# Nanobody recognition of an HPt domain-containing protein from Hymenobacter coccineus

A helical methionine, ringed by nanobody side chains, was the most distinctive residue of the site on this Hymenobacter coccineus HPt domain-containing protein. All structures and binding outcomes here were predicted by computation, not observed.

Target sequence: MARRAPSVAPPRPGPLYDLSAVRQMVGDNESFVRHLVGVFCTSTPPILEALRQALAQADWPALADAAHHLKSSLYGMGVAPLFDAIRELEACEAQSLTPARAAWLVGEITAVTAEVMASLAQAFPGV

Starting nanobody: DVQLQASGGGSVQAGGSLRLSCVASQNLDDFLVMGWYRQVPGSQRERVALITRTYTSLAGSVEGRFTISRDNAKNSIYLQMNNLKPEDSAVYYCRALGRESYWGQGTQVTVSS

Modelled complex:
Amino acid sequence: MARRAPSVAPPRPGPLYDLSAVRQMVGDNESFVRHLVGVFCTSTPPILEALRQALAQADWPALADAAHHLKSSLYGMGVAPLFDAIRELEACEAQSLTPARAAWLVGEITAVTAEVMASLAQAFPGV
Amino acid sequence: DVQLQASGGGSVQAGGSLRLSCVASQNLDDFLVMGWYRQVPGSQRERVALITRTYTSLAGSVEGRFTISRDNAKNSIYLQMNNLKPEDSAVYYCRALGRESYWGQGTQVTVSS
Repeated sequence: MARRAPSVAPPRPGPLYDLSAVRQMVGDNESFVRHLVGVFCTSTPPILEALRQALAQADWPALADAAHHLKSSLYGMGVAPLFDAIRELEACEAQSLTPARAAWLVGEITAVTAEVMASLAQAFPGV
Repeated sequence: DVQLQASGGGSVQAGGSLRLSCVASQNLDDFLVMGWYRQVPGSQRERVALITRTYTSLAGSVEGRFTISRDNAKNSIYLQMNNLKPEDSAVYYCRALGRESYWGQGTQVTVSS
């Protein structure tokens, strides 16, 4: 079955998130940056649960709604790996996504967003 | 696709007040943060005030004199400017951060001594 993982997995290409746009807008106000990170980490898990439930119920309007709700946070926090995925999911009705494609997108969004939150928790302890 | 319309500038004597408005073409909850910047000719734009759904921040030079607010029903943010000084004279710009950084056109504020 699985063999022991190599000593180092290859690093991900590019950053998972990029706070440079936020920092350019807010300047050296670290408390403001920490506030935005905190809101992202507390507000995102309920939205991911809404995606999962909408998918399980084949509720396409609810799925698009939850994707729309998450989109502005992903964009503002610079989560570039998910920009196309979240747009595609938000447009699930207009683009007639198959259930399999929607499930794949929800899975990808969930996994990458969880990784982003874990990385932010390390970078901003106490949020 | 995103449009920000700033208004409310004008001329006022020192000590006076003005209220700037910025109307967005979409719901303000689509933006992570919004704010006001100002620019004097020959200088870079400087941050004046920022606002989110739950948080505001003002530049030290205007703290106590300016306030920033938002009204989601009107897709608008506002800058109330009191006790204006000649050094507040500038073109004021509305800005919003969503998918990209969006700027409104400027509105001129002129404070005469």

Numbering runs sequentially along each chain, not by an antibody scheme. Binder Val33, Tyr37, Leu50 and Arg95 surrounded that methionine, target Met25. Each variant changed the working design, the best nanobody up to that point.

1. The change p.Gly35Ser replaced a CDR1 glycine that grazed target Met25. It was predicted to be strongly deleterious and was dropped. No reliable pose emerged, perhaps because even a small side chain lacked room there.

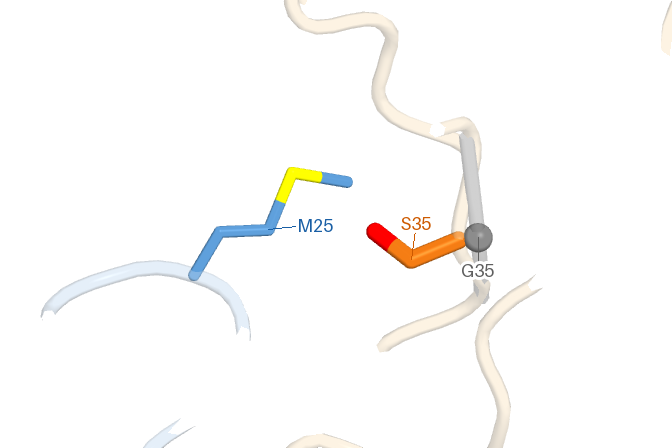
p.Gly35Ser near target Met25, overlaid on the earlier pose, with the old residue gray, the new orange and the target blue. These views use one predicted model apiece and draw its polar contacts as dashes; the text counts only contacts that most of the models share.

2. In p.Asp30Met + p.Tyr55Leu, the original CDR1 aspartate skimmed target His68 and Ser72, and the CDR2 tyrosine lay against target Phe32 and His35. The variant was expected to be a weaker binder and was discarded. Leucine kept both partners and methionine remained peripheral, so the contacts left the loss unexplained.

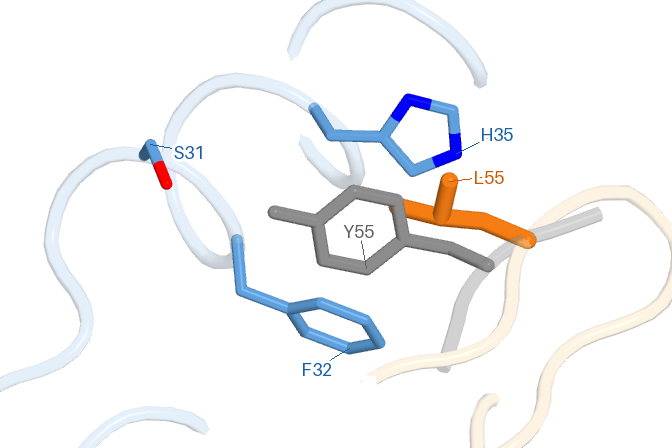
p.Tyr55Leu beside target Phe32 and His35.

3. CDR3 Arg95 rested on target Met25 before p.Arg95Tyr. By the model, this variant was far less likely to bind, and it was rejected. It could not be placed with confidence; a rigid ring may have fitted poorly where a flexible chain had lain.

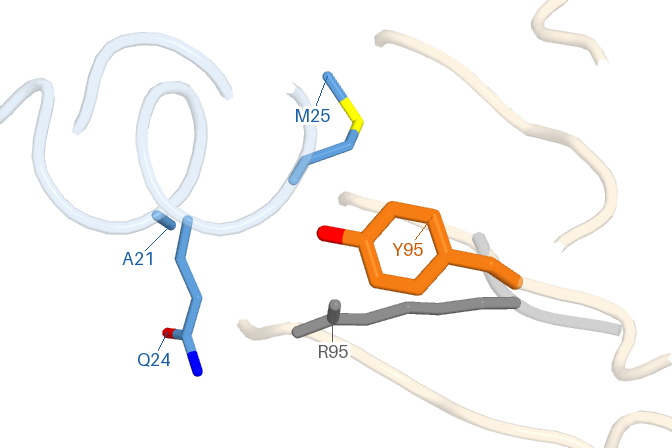
p.Arg95Tyr with target Ala21, Gln24 and Met25.

4. The pair p.Leu50Ile + p.Tyr55Arg altered CDR2, where leucine met target Met25, Val26 and Phe32, and tyrosine met target Phe32 and His35. It was predicted to be neutral and was not adopted. Both replacements kept those partners, suggesting that an isomer and arginine's hydrocarbon stem offered comparable surfaces.

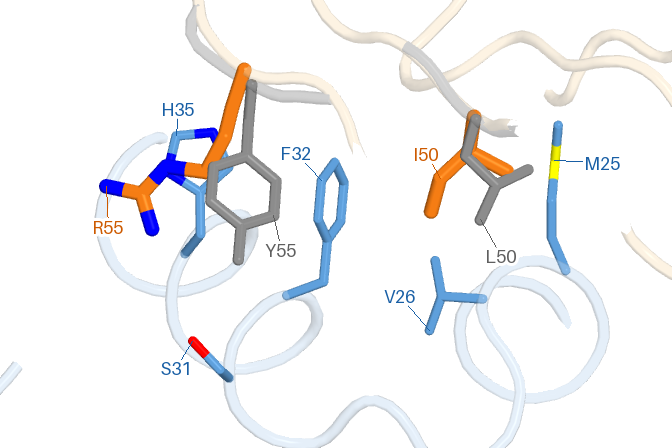
p.Leu50Ile + p.Tyr55Arg against target Met25, Val26, Phe32 and His35.

5. With p.Asp30Tyr + p.Arg95Val, the binder exchanged an aspartate near target His68 and Ser72 and an arginine on target Met25. A much weaker binder was expected, and the working design stood. Tyrosine brushed target Ser72 and valine still met the methionine, but the pose shifted and binder Arg47 lost its hydrogen bond to the target Val26 backbone. Variant 3 pointed toward the missing arginine as a cause.

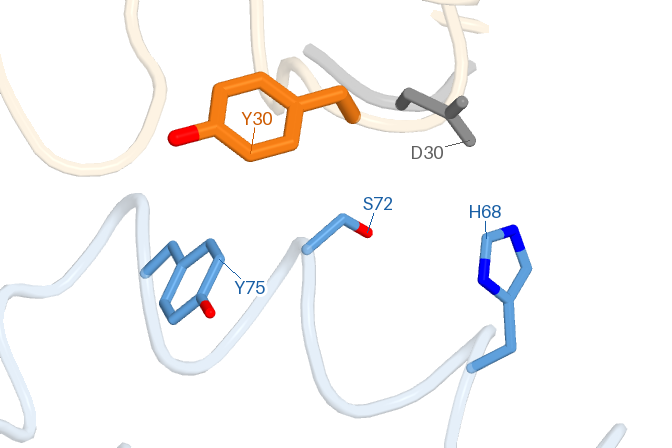
p.Asp30Tyr near target His68, Ser72 and Tyr75.

6. Two rings were removed by p.Phe31Ile + p.Tyr55Asp, one grazing target Ser72, the other against target Phe32 and His35. The prediction was neutral, and neither change was kept. Isoleucine had no steady partner and aspartate retained only target His35, but new CDR1 contacts with target His69, Ser72 and Met77 may have compensated.

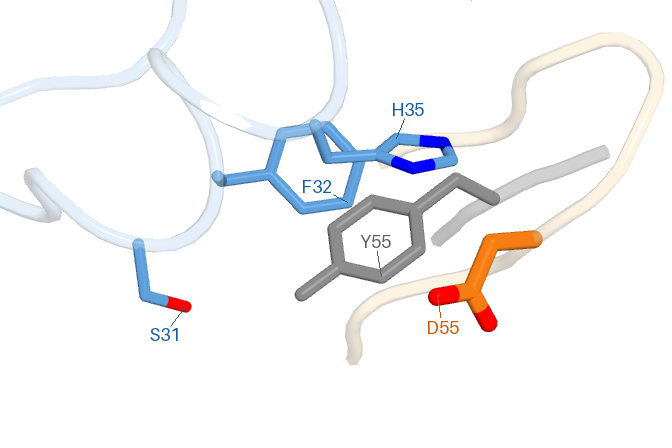
p.Tyr55Asp beside target Phe32 and His35.

7. The change p.Val33Leu lengthened a CDR1 side chain touching target Met25 and Phe32. It was predicted to be beneficial and entered the working design. Leucine packed against target Met25 alone. It may have fitted the pliable, nonpolar methionine more snugly, although the contacts themselves did not explain the gain.

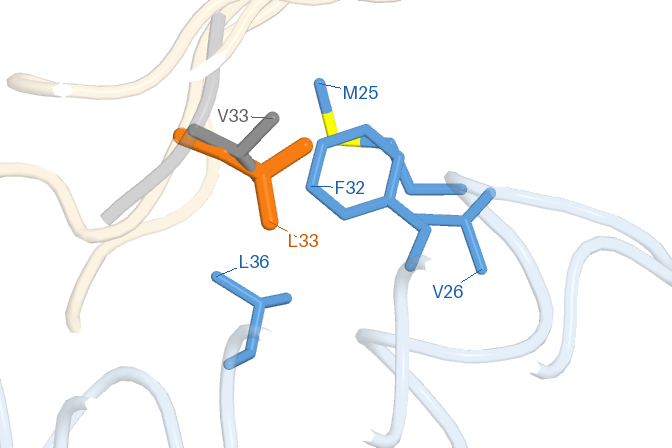
p.Val33Leu among target Met25, Val26, Phe32 and Leu36.

8. In p.Leu50Tyr + p.Tyr55Trp, larger aromatics replaced the leucine on target Met25, Val26 and Phe32 and the tyrosine on target Phe32 and His35. The model made binding far less likely, and both were dropped. The same partners persisted, so contacts gave no clear reason; crowding around target Phe32 was one possibility.

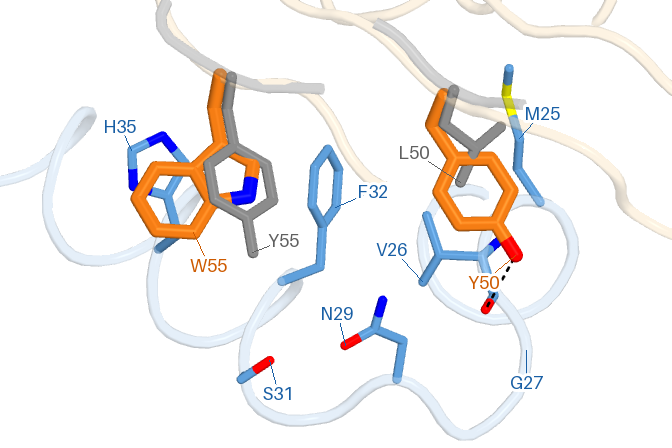
p.Leu50Tyr + p.Tyr55Trp with target Met25, Val26, Phe32 and His35.

9. Before p.Asp29Glu + p.Leu32Phe, the CDR1 aspartate hydrogen-bonded through its backbone to target Ser72, and the leucine touched target Leu36 and Gly76. The variant was expected to be a stronger binder and became the working design. Glutamate kept the bond, while phenylalanine additionally reached target Val22, Ser72, Ser73 and Met77. The ring probably filled a largely nonpolar hollow, though neither change was tested alone.

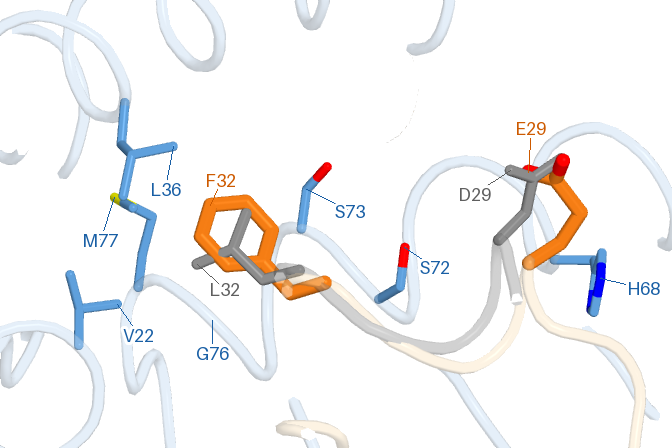
p.Asp29Glu + p.Leu32Phe with target Val22, Leu36, Ser72, Gly76 and Met77.

10. In CDR3, p.Leu97Pro + p.Arg99Asn replaced a leucine on target Ala21 and Val22 and an arginine that lay on target Tyr75 and Phe83, salt-bridged to target Asp84. Predicted to be strongly deleterious, the pair was rejected. No dependable pose remained; proline may have distorted the loop, and asparagine lacked arginine's reach and charge.

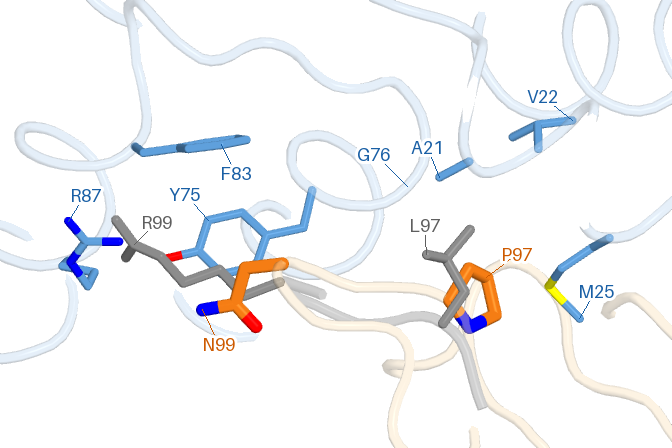
p.Leu97Pro + p.Arg99Asn with target Ala21, Val22, Tyr75 and Phe83.

11. The pair p.Gly98Ser + p.Arg99Tyr changed that same bridging arginine and a glycine just touching target Tyr75. This variant was less likely to bind, by the model, and was set aside. Serine made only glancing contact, and tyrosine kept the aromatic partners without the salt bridge. A bridge from binder Asp30 to target Lys71 also vanished, suggesting that charge pairing mattered.

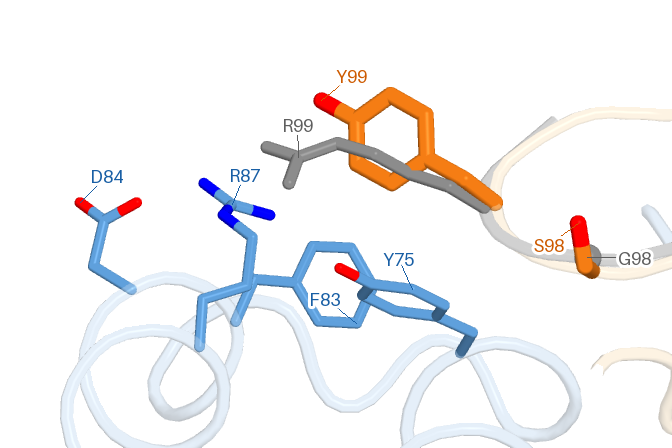
p.Gly98Ser + p.Arg99Tyr near target Tyr75, Phe83, Asp84 and Arg87.

12. For p.Tyr55Gln + p.Gly98Tyr, the outgoing tyrosine contacted target Phe32 and His35, and the glycine skimmed target Tyr75. The predicted effect was deleterious, so neither was retained. Glutamine held only target His35. The new tyrosine lay on target Tyr75 and hydrogen-bonded to target Lys71, but losing the salt bridges to target Lys71 and Asp84 plausibly outweighed this.

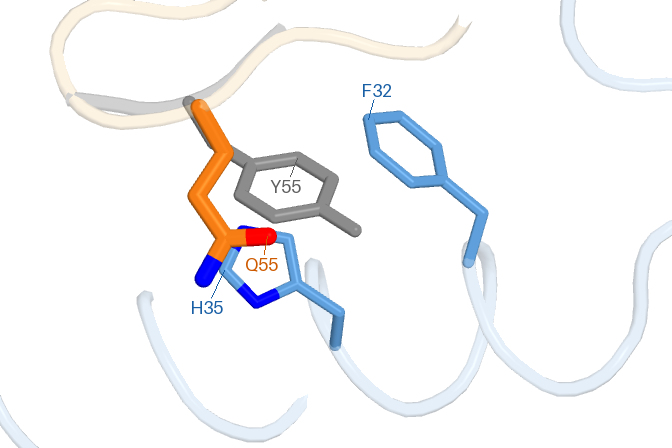
p.Tyr55Gln beside target Phe32 and His35.

13. The changes p.Phe31Gly + p.Phe32Asp removed a binder ring bordering target Ser72 and its neighbour in the hollow. The variant was expected to be a far weaker binder and was discarded. Glycine made no lasting contact, and aspartate traded the ring's packing for a hydrogen bond to target Ser72, probably poor compensation for placing a charge in nonpolar surroundings.

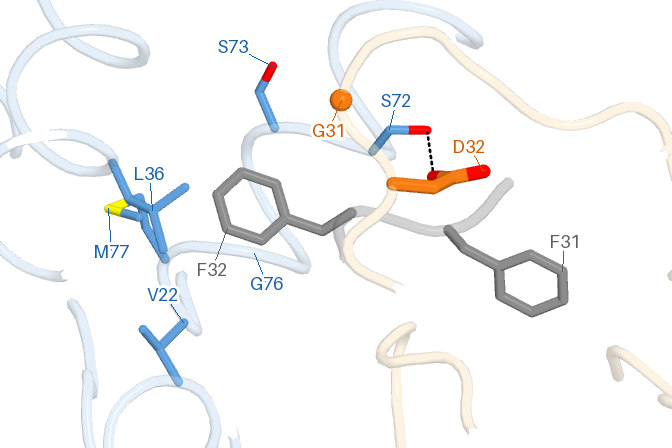
p.Phe31Gly + p.Phe32Asp with target Val22, Leu36, Ser72 and Met77.

14. In p.Phe32Arg + p.Leu50Met, the binder gave up the ring in the hollow and the leucine on target Met25, Val26 and Phe32. Modelled binding became far less likely, and the working design stood. No trustworthy pose was found. The hollow may have disfavored either charge, although methionine could have contributed.

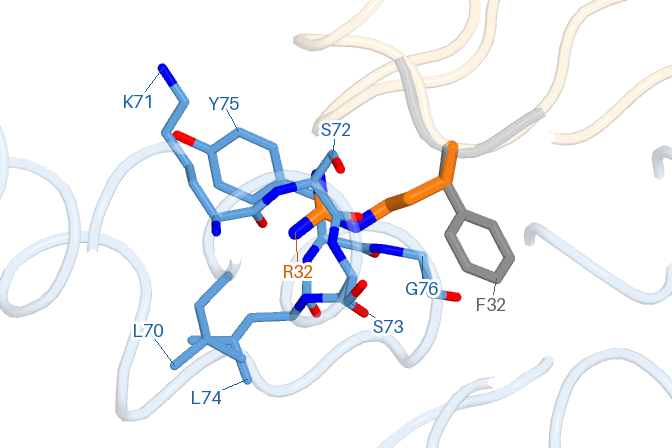
p.Phe32Arg overlaid on the earlier pose, beside target residues Leu70 to Gly76.

15. In CDR2, p.Thr52Ser + p.Tyr55Glu replaced a threonine lightly touching target Phe32 and Leu36 and the tyrosine on target Phe32 and His35. The pair was predicted to be beneficial and was carried forward. Serine grazed target Leu36, glutamate kept tyrosine's partners, and binder Arg95 gained a hydrogen bond to target Gln24. That bond had also appeared in variant 2, so the cause remained uncertain.

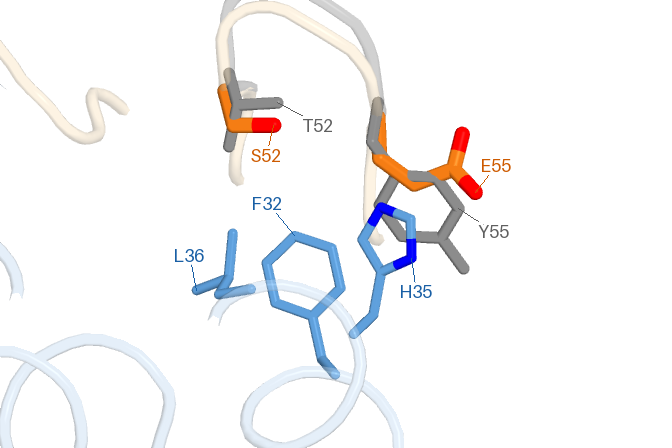
p.Thr52Ser + p.Tyr55Glu with target Phe32, His35 and Leu36.

16. The change p.Phe32Val shrank the binder side chain spanning the hollow from target Val22 to Met77. A weaker binder was expected, and phenylalanine stayed. Valine reached only target Gly76, and the salt bridges to target Lys71 and Asp84 disappeared. Nonpolar character without bulk was apparently insufficient.

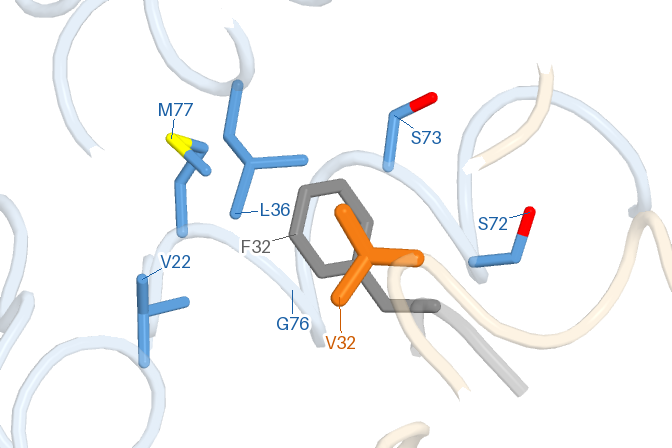
p.Phe32Val among target Val22, Leu36, Gly76 and Met77.

17. With p.Leu97Gln + p.Arg99Tyr, CDR3 exchanged its leucine on target Ala21 and Val22 and its arginine at target Tyr75, Phe83 and Asp84. The variant was much less likely to bind, by the model, and was dropped. Glutamine merely brushed target Met25, and tyrosine kept only target Tyr75. Lost packing and lost charge pairing probably added together.

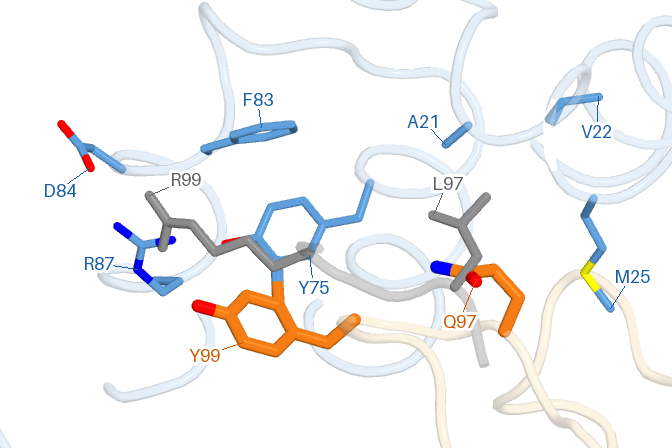
p.Leu97Gln + p.Arg99Tyr with target Ala21, Val22, Tyr75, Phe83 and Asp84.

18. Before p.Arg53Gly + p.Leu97Phe, the CDR2 arginine hydrogen-bonded to target Ser72 and the target His69 backbone, and the leucine covered target Ala21 and Val22. The pair was predicted to be strongly deleterious and was rejected. Glycine had no stable partner, while phenylalanine settled on target Met25 and Gly76 instead. Either the missing bonds or the displaced packing could have been responsible.

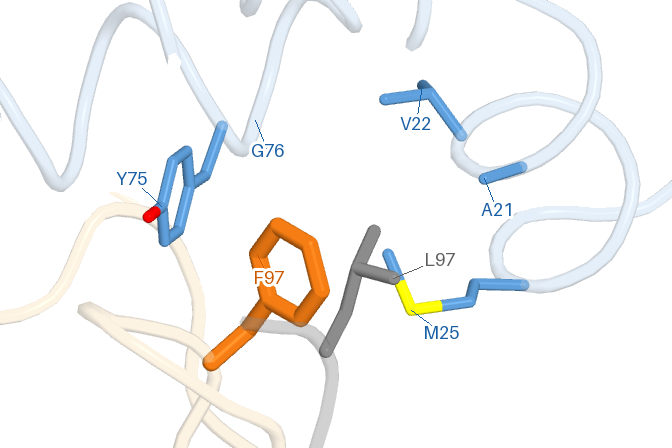
p.Leu97Phe near target Ala21, Val22, Met25 and Gly76.

The best design was variant 15, carrying p.Asp29Glu + p.Leu32Phe + p.Val33Leu + p.Thr52Ser + p.Tyr55Glu. Its interface was confidently modelled, and it was expected to be a far stronger binder than the start.

Final nanobody: DVQLQASGGGSVQAGGSLRLSCVASQNLEDFFLMGWYRQVPGSQRERVALISRTETSLAGSVEGRFTISRDNAKNSIYLQMNNLKPEDSAVYYCRALGRESYWGQGTQVTVSS

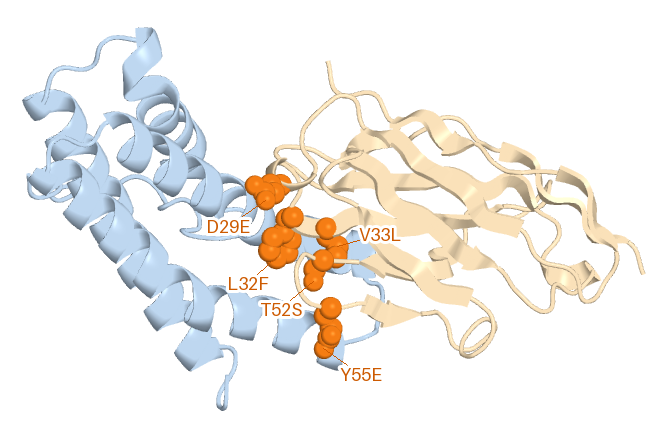
The final complex, with the target pale blue, the binder pale orange and side chains differing from the start as orange spheres.

The predictions favored nonpolar packing around target Met25, supplied by binder Leu33, Leu50 and the stem of Arg95, with framework Tyr37 and Arg47 hydrogen-bonding to the target backbone. They also favored an aromatic ring at binder position 32, in the hollow by target Leu36 and Met77, and leucine at binder position 97, against target Ala21 and Val22. Around this core, the preferred design paired binder Asp30 with target Lys71, binder Arg99 with target Asp84, and binder Arg53 with target His69 and Ser72. Binder position 55 appeared more permissive, accepting either charge in paired changes.

The predictions argued against serine at binder position 35, replacing binder Arg95, and a small or charged residue at binder position 32. On the evidence of combined changes, they also disfavored enlarging binder positions 50 and 55 together and disturbing the CDR3 stretch from Leu97 to Arg99.